The binder covered a mostly helical face of a bacterial DUF86 domain-containing protein, where a patch of hydrophobic side chains lay between charged residues and a short loop. The binder was a nanobody (VHH), and both chains are numbered sequentially, with no antibody numbering scheme. All structures and outcomes here were computed, and none was tested experimentally.

Target sequence: MSKHRDEKHYLSDILESIEAIEIYLEKISYEEFINDRKTYSATIRELEVIGEAVSKISDEIKAKYQDVLWQPIKDFRNKIVHEYFGIDYKMVWDIVKNELPILNSQISNIINDIV

Starting design: EVQLVESGGGVVQPGGSLRLSCAASGFTVSDYWMHWVRQAPGKGPEWVSSIYIDGSQILYADSVKGRFTISRDNSKNTLYLQMNSLRPEDTALYYCARTSFGGFTPEGILSYIDYSSQGTLVTVSS

Computed backbone of the complex, before any changes:
Amino acid sequence: MSKHRDEKHYLSDILESIEAIEIYLEKISYEEFINDRKTYSATIRELEVIGEAVSKISDEIKAKYQDVLWQPIKDFRNKIVHEYFGIDYKMVWDIVKNELPILNSQISNIINDIV
Amino acid sequence: EVQLVESGGGVVQPGGSLRLSCAASGFTVSDYWMHWVRQAPGKGPEWVSSIYIDGSQILYADSVKGRFTISRDNSKNTLYLQMNSLRPEDTALYYCARTSFGGFTPEGILSYIDYSSQGTLVTVSS
């Protein structure tokens, strides 16, 4: 039986990356986003950090909070880069604008439950 | 050529059961995130259930938890939805869908569908 003493740190890393993306995209339109390599590269890196943190969260936590899409979040970096078409900026934008606020709430709830 | 062909819809009384099937060709169902989606008359699409690649994650909308069961048969390359304790509000066109990416939330799944079936009508009425 493994001990999951650092689960809060991985969960907090997810929240920190979500907050960073919110700052990067403050008052930025989709057109500005796709034309600003610094901004979309930083955003994509933060999404990768979220996936890395998810990979380290225990199966016990994942089984208890099954409404979080753990596997797709972990697999994110493998899905946004097309070998011949490059980065799927629309998918990145849709994730950060429509889905990250929901994920933020879900992860915050988990942190509060495991205290 | 990717195809999804559904069957099993029909008319049933409240409290009844139906089993929907979705036969896939042109791809292997266990290589993708697979979903059931429904659309009630005059409404937008509503995500119902999902099963991830290795079956490690199965998800249900709150409105169907405990009543519906998603499953797959890899030898037949077929996705299923067992619908029990049906209610009039379950009346909808039901279709299966594939995504190569499941999104970060169930709400996002509808945005990533790359192939879907045409749908089979389920009517729950007395």
């Amino acid at each position: 039986m493994s001990k999951h003493r650092d689960e809060k740190h991985y969960l907090s890393d997810i929240l920190e990356s979500i907050e960073a993306i919110e700052i990067y995209l403050e008052k930025i339109s989709y057109e500005e986003f796709i034309n600003d390599r610094k901004t979309y590269s930083a955003t994509i890196r933060e999404l990768e950090v979220i996936g890395e943190a998810v990979s380290k969260i225990s199966d016990e936590i994942k089984a208890k909070y099954q409404d979080v899409l753990w596997q797709p979040i972990k697999d994110f970096r493998n899905k946004i880069v097309h070998e011949y078409f490059g980065i799927d900026y629309k998918m990145v934008w849709d994730i950060v604008k429509n889905e990250l606020p929901i994920l933020n709430s879900q992860i915050s709830n988990i942190i509060n439950d495991i205290v | 050529e990717v195809q999804l062909v559904e069957s099993g819809g029909g008319v049933v009384q409240p409290g009844g059961s139906l089993r929907l099937s979705c036969a896939a060709s042109g791809f292997t169902v266990s290589d993708y995130w697979m979903h059931w989606v429904r659309q009630a008359p005059g409404k937008g699409p509503e995500w119902v259930s999902s099963i991830y690649i290795d079956g490690s994650q199965i998800l249900y909308a709150d409105s169907v938890k405990g009543r519906f069961t998603i499953s797959r048969d890899n030898s037949k390359n077929t996705l299923y939805l067992q619908m029990n304790s049906l209610r009039p509000e379950d009346t909808a066109l039901y279709y299966c869908a594939r995504t190569s990416f499941g999104g970060f939330t169930p709400e996002g799944i509808l945005s990533y569908i790359d192939y879907s079936s045409q749908g089979t009508l389920v009517t729950v009425s007395s």

At the start, binder Phe104 sat among target Leu47, Ile73, Phe76, Ile95, Leu100 and Leu103. Nearby, target Glu99 formed hydrogen bonds with binder Thr105, Tyr112 and the Phe104 backbone. Binder Trp33, Tyr52 and Phe101 gathered around target Pro72.

The first step, G103R+F104I+G108P, ranked lower than the start and was dropped. Both binder glycines had only grazed the target, while Phe104 had filled the hydrophobic patch. The variant could not be placed reliably, so the lost ring and reduced loop flexibility were only possible causes.

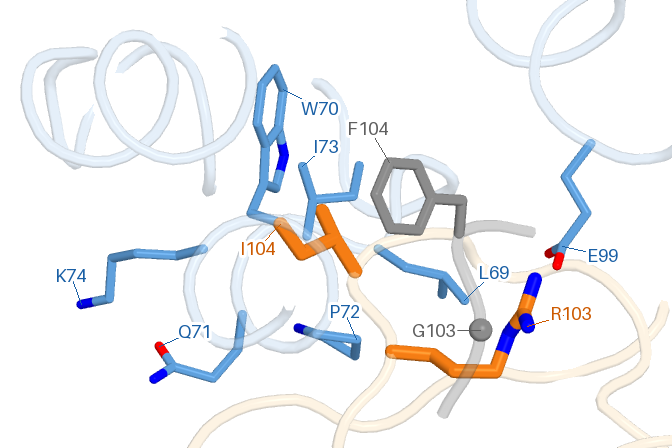
F104I and G103R laid onto the earlier pose near target Leu69, Pro72, Ile73 and Glu99, with old side chains gray, new ones orange and target residues blue. In every panel, a dashed line is a polar contact in that particular model; the description keeps to bonds found in a majority of the models.

G108D alone also lowered computed binding, leaving the start as the running best. Binder Gly108 had lain at the edge of target Glu99, and the variant had no dependable pose. Charge repulsion was plausible, though a need for glycine in this loop would also fit the earlier proline result.

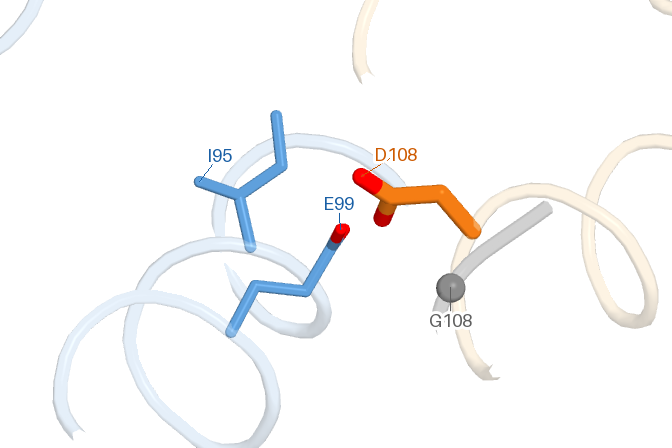
G108D laid onto the earlier pose beside target Ile95 and Glu99.

I53M+G103F+Y112K was expected to enhance affinity and became the running best. Binder Met53 reached target Lys79, where isoleucine had made no lasting contact. Binder Phe103 spread over target Pro72, Ile73, Phe76, Ile95, Glu99 and Leu100, taking over part of the patch from its neighbor Phe104. Binder Lys112 replaced the tyrosine's packing on target Met91 and Glu99, and its hydrogen bond to the latter, with a salt bridge to Glu99. Both hydrophobic burial and charge pairing may have helped, but their effects were not separated.

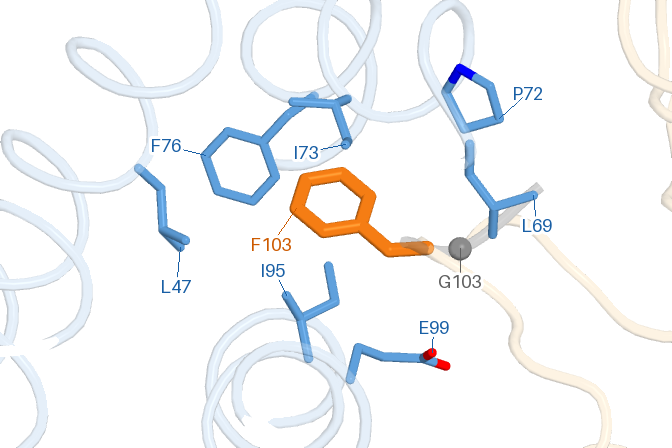
G103F with target Leu69, Pro72, Ile73, Phe76, Ile95 and Glu99.

With W33L+Q57E+F103P, computed binding went down sharply, and the changes were discarded. Binder Trp33 and Gln57 had both rested on target Leu69 and Pro72, and binder Phe103 had covered the patch. No reliable pose emerged. Removing two aromatic rings, constraining the loop and adding a charge could each have contributed.

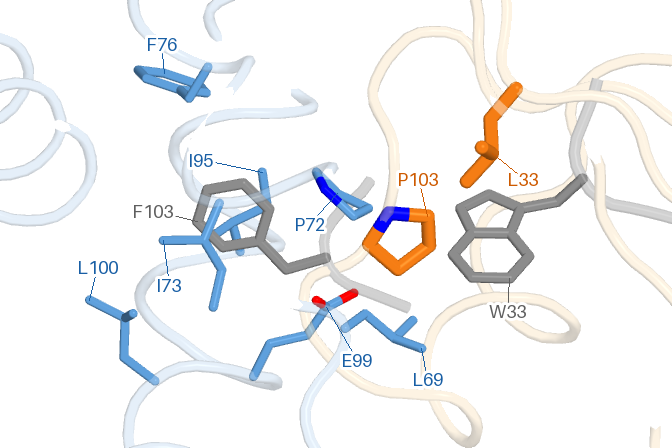
F103P and W33L with target Leu69, Pro72, Ile73, Phe76 and Ile95.

T105N ranked about level with the running best and was not adopted. Binder Thr105 had leaned on target Ile102, whereas Asn105 made a backbone hydrogen bond to target Glu99. Elsewhere, binder Trp33 and Tyr52 lost packing on target Pro72 and Asp75, respectively. The gains and losses apparently balanced.

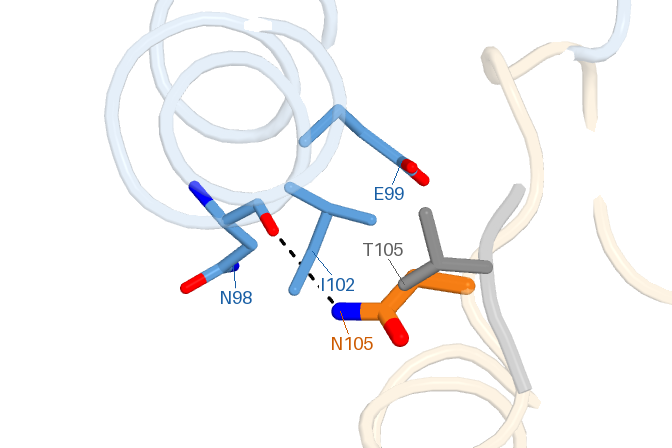
T105N beside target Asn98, Glu99 and Ile102.

M53D ranked higher and was carried forward. Binder Met53 had lain against target Lys79, but Asp53 had no consistent partner, so its own contacts did not explain the gain. The pose shifted, bringing binder Trp47, Gln57 and Leu59 onto target Leu69, Gln71 and Pro72, respectively, while binder Trp33 and Tyr52 gave up packing in that area.

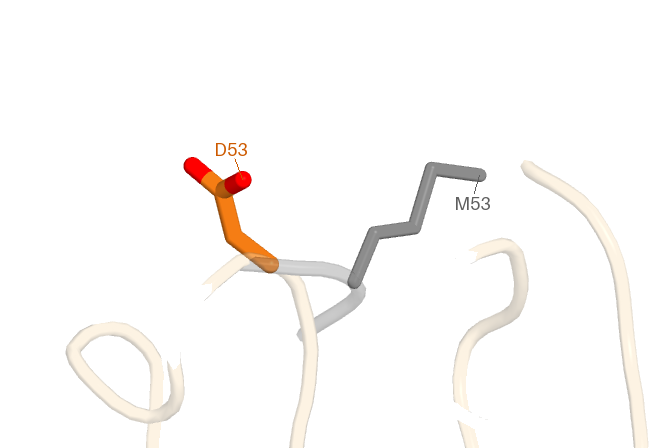
M53D with the old binder laid onto the new pose and no target residue close enough to draw.

Q57K+F101Q+F103H was expected to reduce affinity greatly and was set aside. Binder Gln57 had touched target Gln71 and hydrogen-bonded to Asp75. Binder Phe101 had met target Lys79, and binder Phe103 had covered target Leu69 and Pro72. Making both phenylalanines more polar may have cost hydrophobic contact, but there was no trustworthy pose to show it.

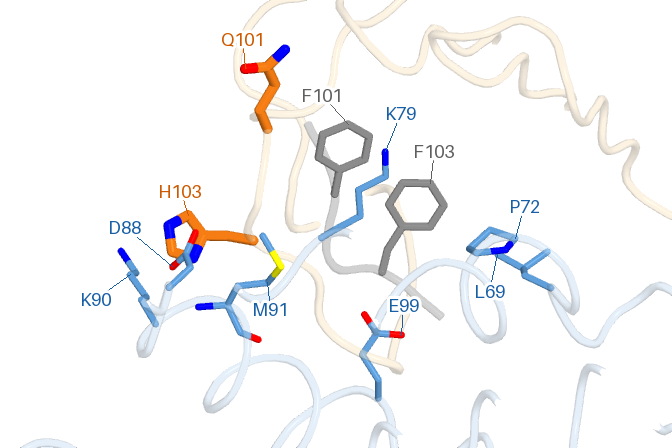
F103H and F101Q laid onto the earlier pose near target Leu69, Pro72, Lys79 and Met91.

F103Y+T105H ranked far lower, and the running best stood. Binder Phe103 had sat on nonpolar target Leu69 and Pro72, while binder Thr105 had hydrogen-bonded to target Glu99 and touched Ile102. The variant's placement was uncertain. An added hydroxyl or the bulkier histidine might have fitted poorly, but neither was tried alone.

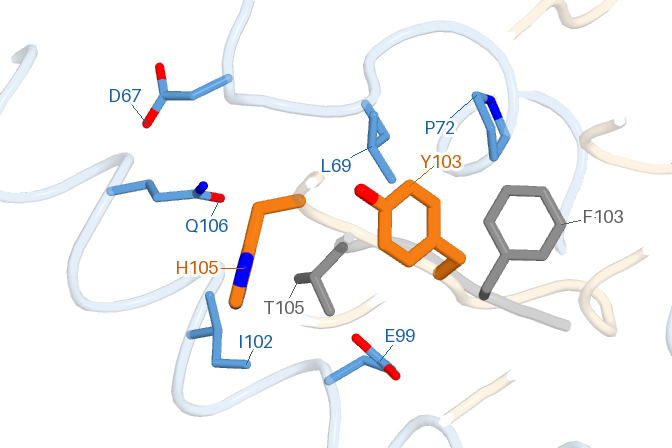
T105H and F103Y with target Leu69, Pro72, Glu99 and Ile102.

P106T+S111R sent computed binding up sharply and gave a new running best. Binder Pro106 had simply rested on target Leu69. Thr106 kept that contact and added hydrogen bonds to target Asp67, including one between backbones, plausibly because threonine has the backbone NH that proline lacks. Binder Ser111 had made no stable contact, whereas Arg111 formed salt bridges with target Asp94 and Glu99 and lay against Asn98. Each change suited its surroundings, so neither could be given sole credit.

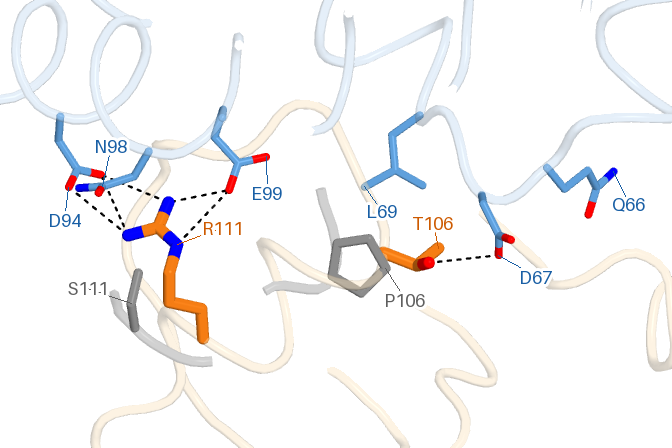
P106T and S111R with target Asp67, Leu69, Asp94, Asn98 and Glu99.

Q57L ranked far lower and was not kept. Binder Leu57 touched target Gln71 just as glutamine had, so the local contact did not explain the drop. Farther away, target Lys79 lost its packing with binder Trp33 and Tyr52 and its salt bridge with binder Asp54, suggesting that the change disturbed how this side of the binder sat.

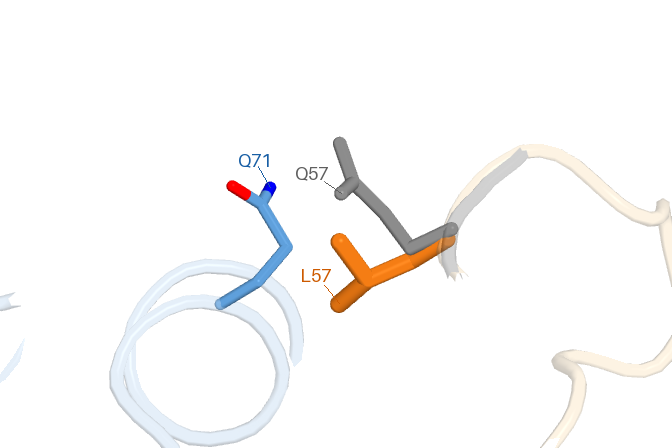
Q57L beside target Gln71, with the old binder laid onto the new pose.

F104V was expected to reduce affinity substantially, so the phenylalanine stayed. Binder Val104 still reached target Ile73, Phe76 and Ile95, but lost the contact with Leu100 and the backbone hydrogen bond with Leu69. Binder Asp53 also lost a salt bridge it had by then formed with target Lys79. Valine was probably too short to fill the patch while holding the loop in place.

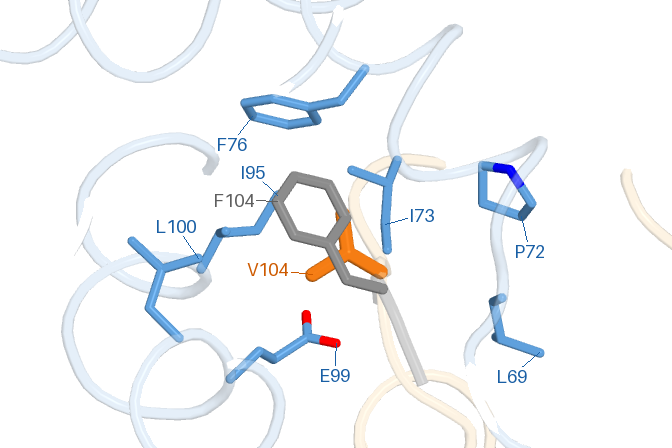
F104V among target Leu69, Ile73, Phe76, Ile95 and Leu100.

Computed binding went down steeply with Y52A+F104L, which was also dropped. Binder Tyr52 had hydrogen-bonded to target Asp75 and lain against it and Lys79, contacts that alanine did not replace. Binder Leu104 kept the backbone hydrogen bonds and still met target Ile73 and Phe76, but no longer reached Ile95 or Leu100. This fitted a preference for the larger ring, although losing the tyrosine could have mattered as much.

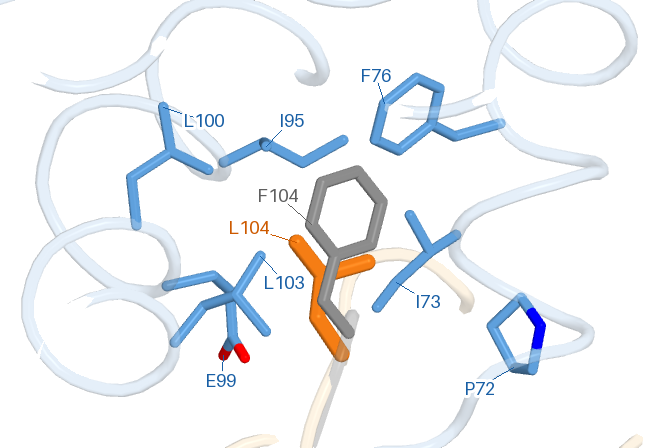
F104L among target Pro72, Ile73, Phe76, Ile95 and Leu100.

F103V ranked far below the running best and was rejected. Both side chains touched target Leu69, but with valine, binder Trp33, Tyr52 and Asp54 all lost contact with target Lys79, while new packing appeared elsewhere. The ring may therefore have helped to orient the binder, beyond what its direct contact suggested.

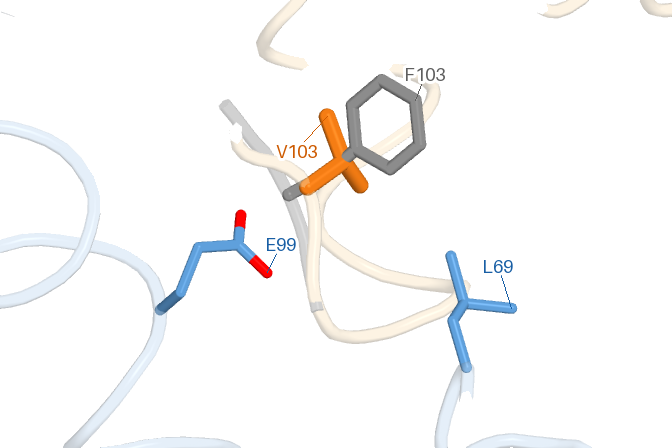
F103V beside target Leu69 and Glu99.

With W33F, computed binding went up, and the change was kept. Binder Trp33 had touched target Pro72 and Lys79, whereas Phe33 touched Lys79 and Met91. Binder Gln57 took over from Tyr52 in hydrogen bonding to target Asp75, binder Asp62 gained a hydrogen bond to target Gln66, and binder Phe101 reached target Lys90. The smaller ring may have let these residues settle more favorably.

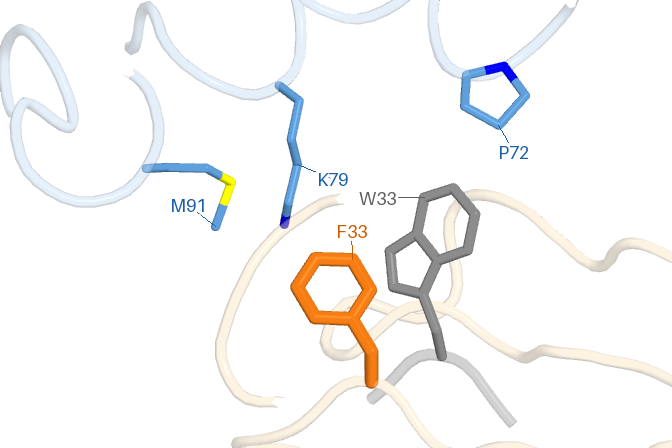
W33F with target Pro72, Lys79 and Met91.

F33Q ranked far lower, leaving the running best unchanged. Binder Gln33 held neither of the ring's contacts with target Lys79 and Met91. Binder Phe101 moved onto both, but the salt bridge from binder Asp54 to target Lys79 and the hydrogen bond from binder Gln57 to target Asp75 disappeared. A flexible amide seemed a poor substitute for a ring against methionine and the hydrocarbon part of lysine.

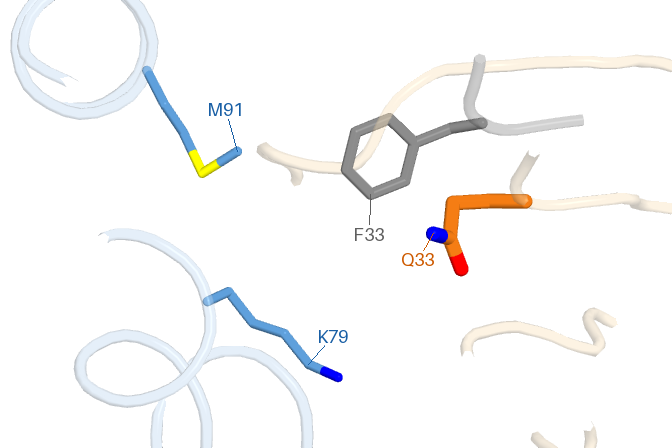
F33Q beside target Lys79 and Met91.

The overall best design carried W33F+I53D+G103F+P106T+S111R+Y112K relative to the start. It ranked far higher than the starting design, and its interface was predicted with confidence.

Final design: EVQLVESGGGVVQPGGSLRLSCAASGFTVSDYFMHWVRQAPGKGPEWVSSIYDDGSQILYADSVKGRFTISRDNSKNTLYLQMNSLRPEDTALYYCARTSFGFFTTEGILRKIDYSSQGTLVTVSS

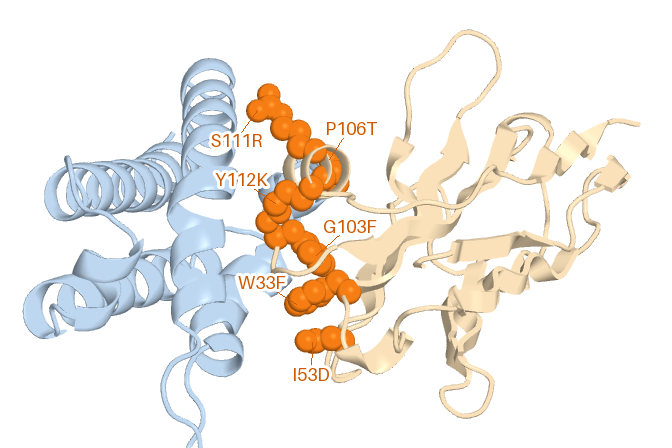
The whole final complex, with the target pale blue, the binder pale orange and side chains that differ from the start as orange spheres.

The predictions favored an aromatic center with polar partners around it. Binder Phe104 filled the patch formed by target Ile73, Phe76, Ile95 and Leu100, and binder Phe103 covered target Leu69 and Pro72. Beside them, binder Thr105 hydrogen-bonded to target Glu99, with asparagine tolerated in an earlier design, and binder Thr106 paired with the target loop at Asp67. Positive charge at binder positions 111 and 112 suited target Asp94 and Glu99, although in the final pose Lys112 made the salt bridges and Arg111 lay on target Ile102. The changes at 106, 111 and 112 were only ever tried in combinations.

Around target Lys79, the predictions favored rings at binder positions 33 and 52 and acidic side chains at 53 and 54, with binder Gln57 reaching target Asp75. Phenylalanine was the best residue tried at position 33. The clearest changes to avoid, each tried alone, were valine at binder position 103 or 104, glutamine at 33, leucine at 57 and aspartate in place of Gly108. Several of the largest predicted losses came with fewer contacts to target Lys79 even when the change lay elsewhere, so the favored designs held both that lysine and the hydrophobic patch at once.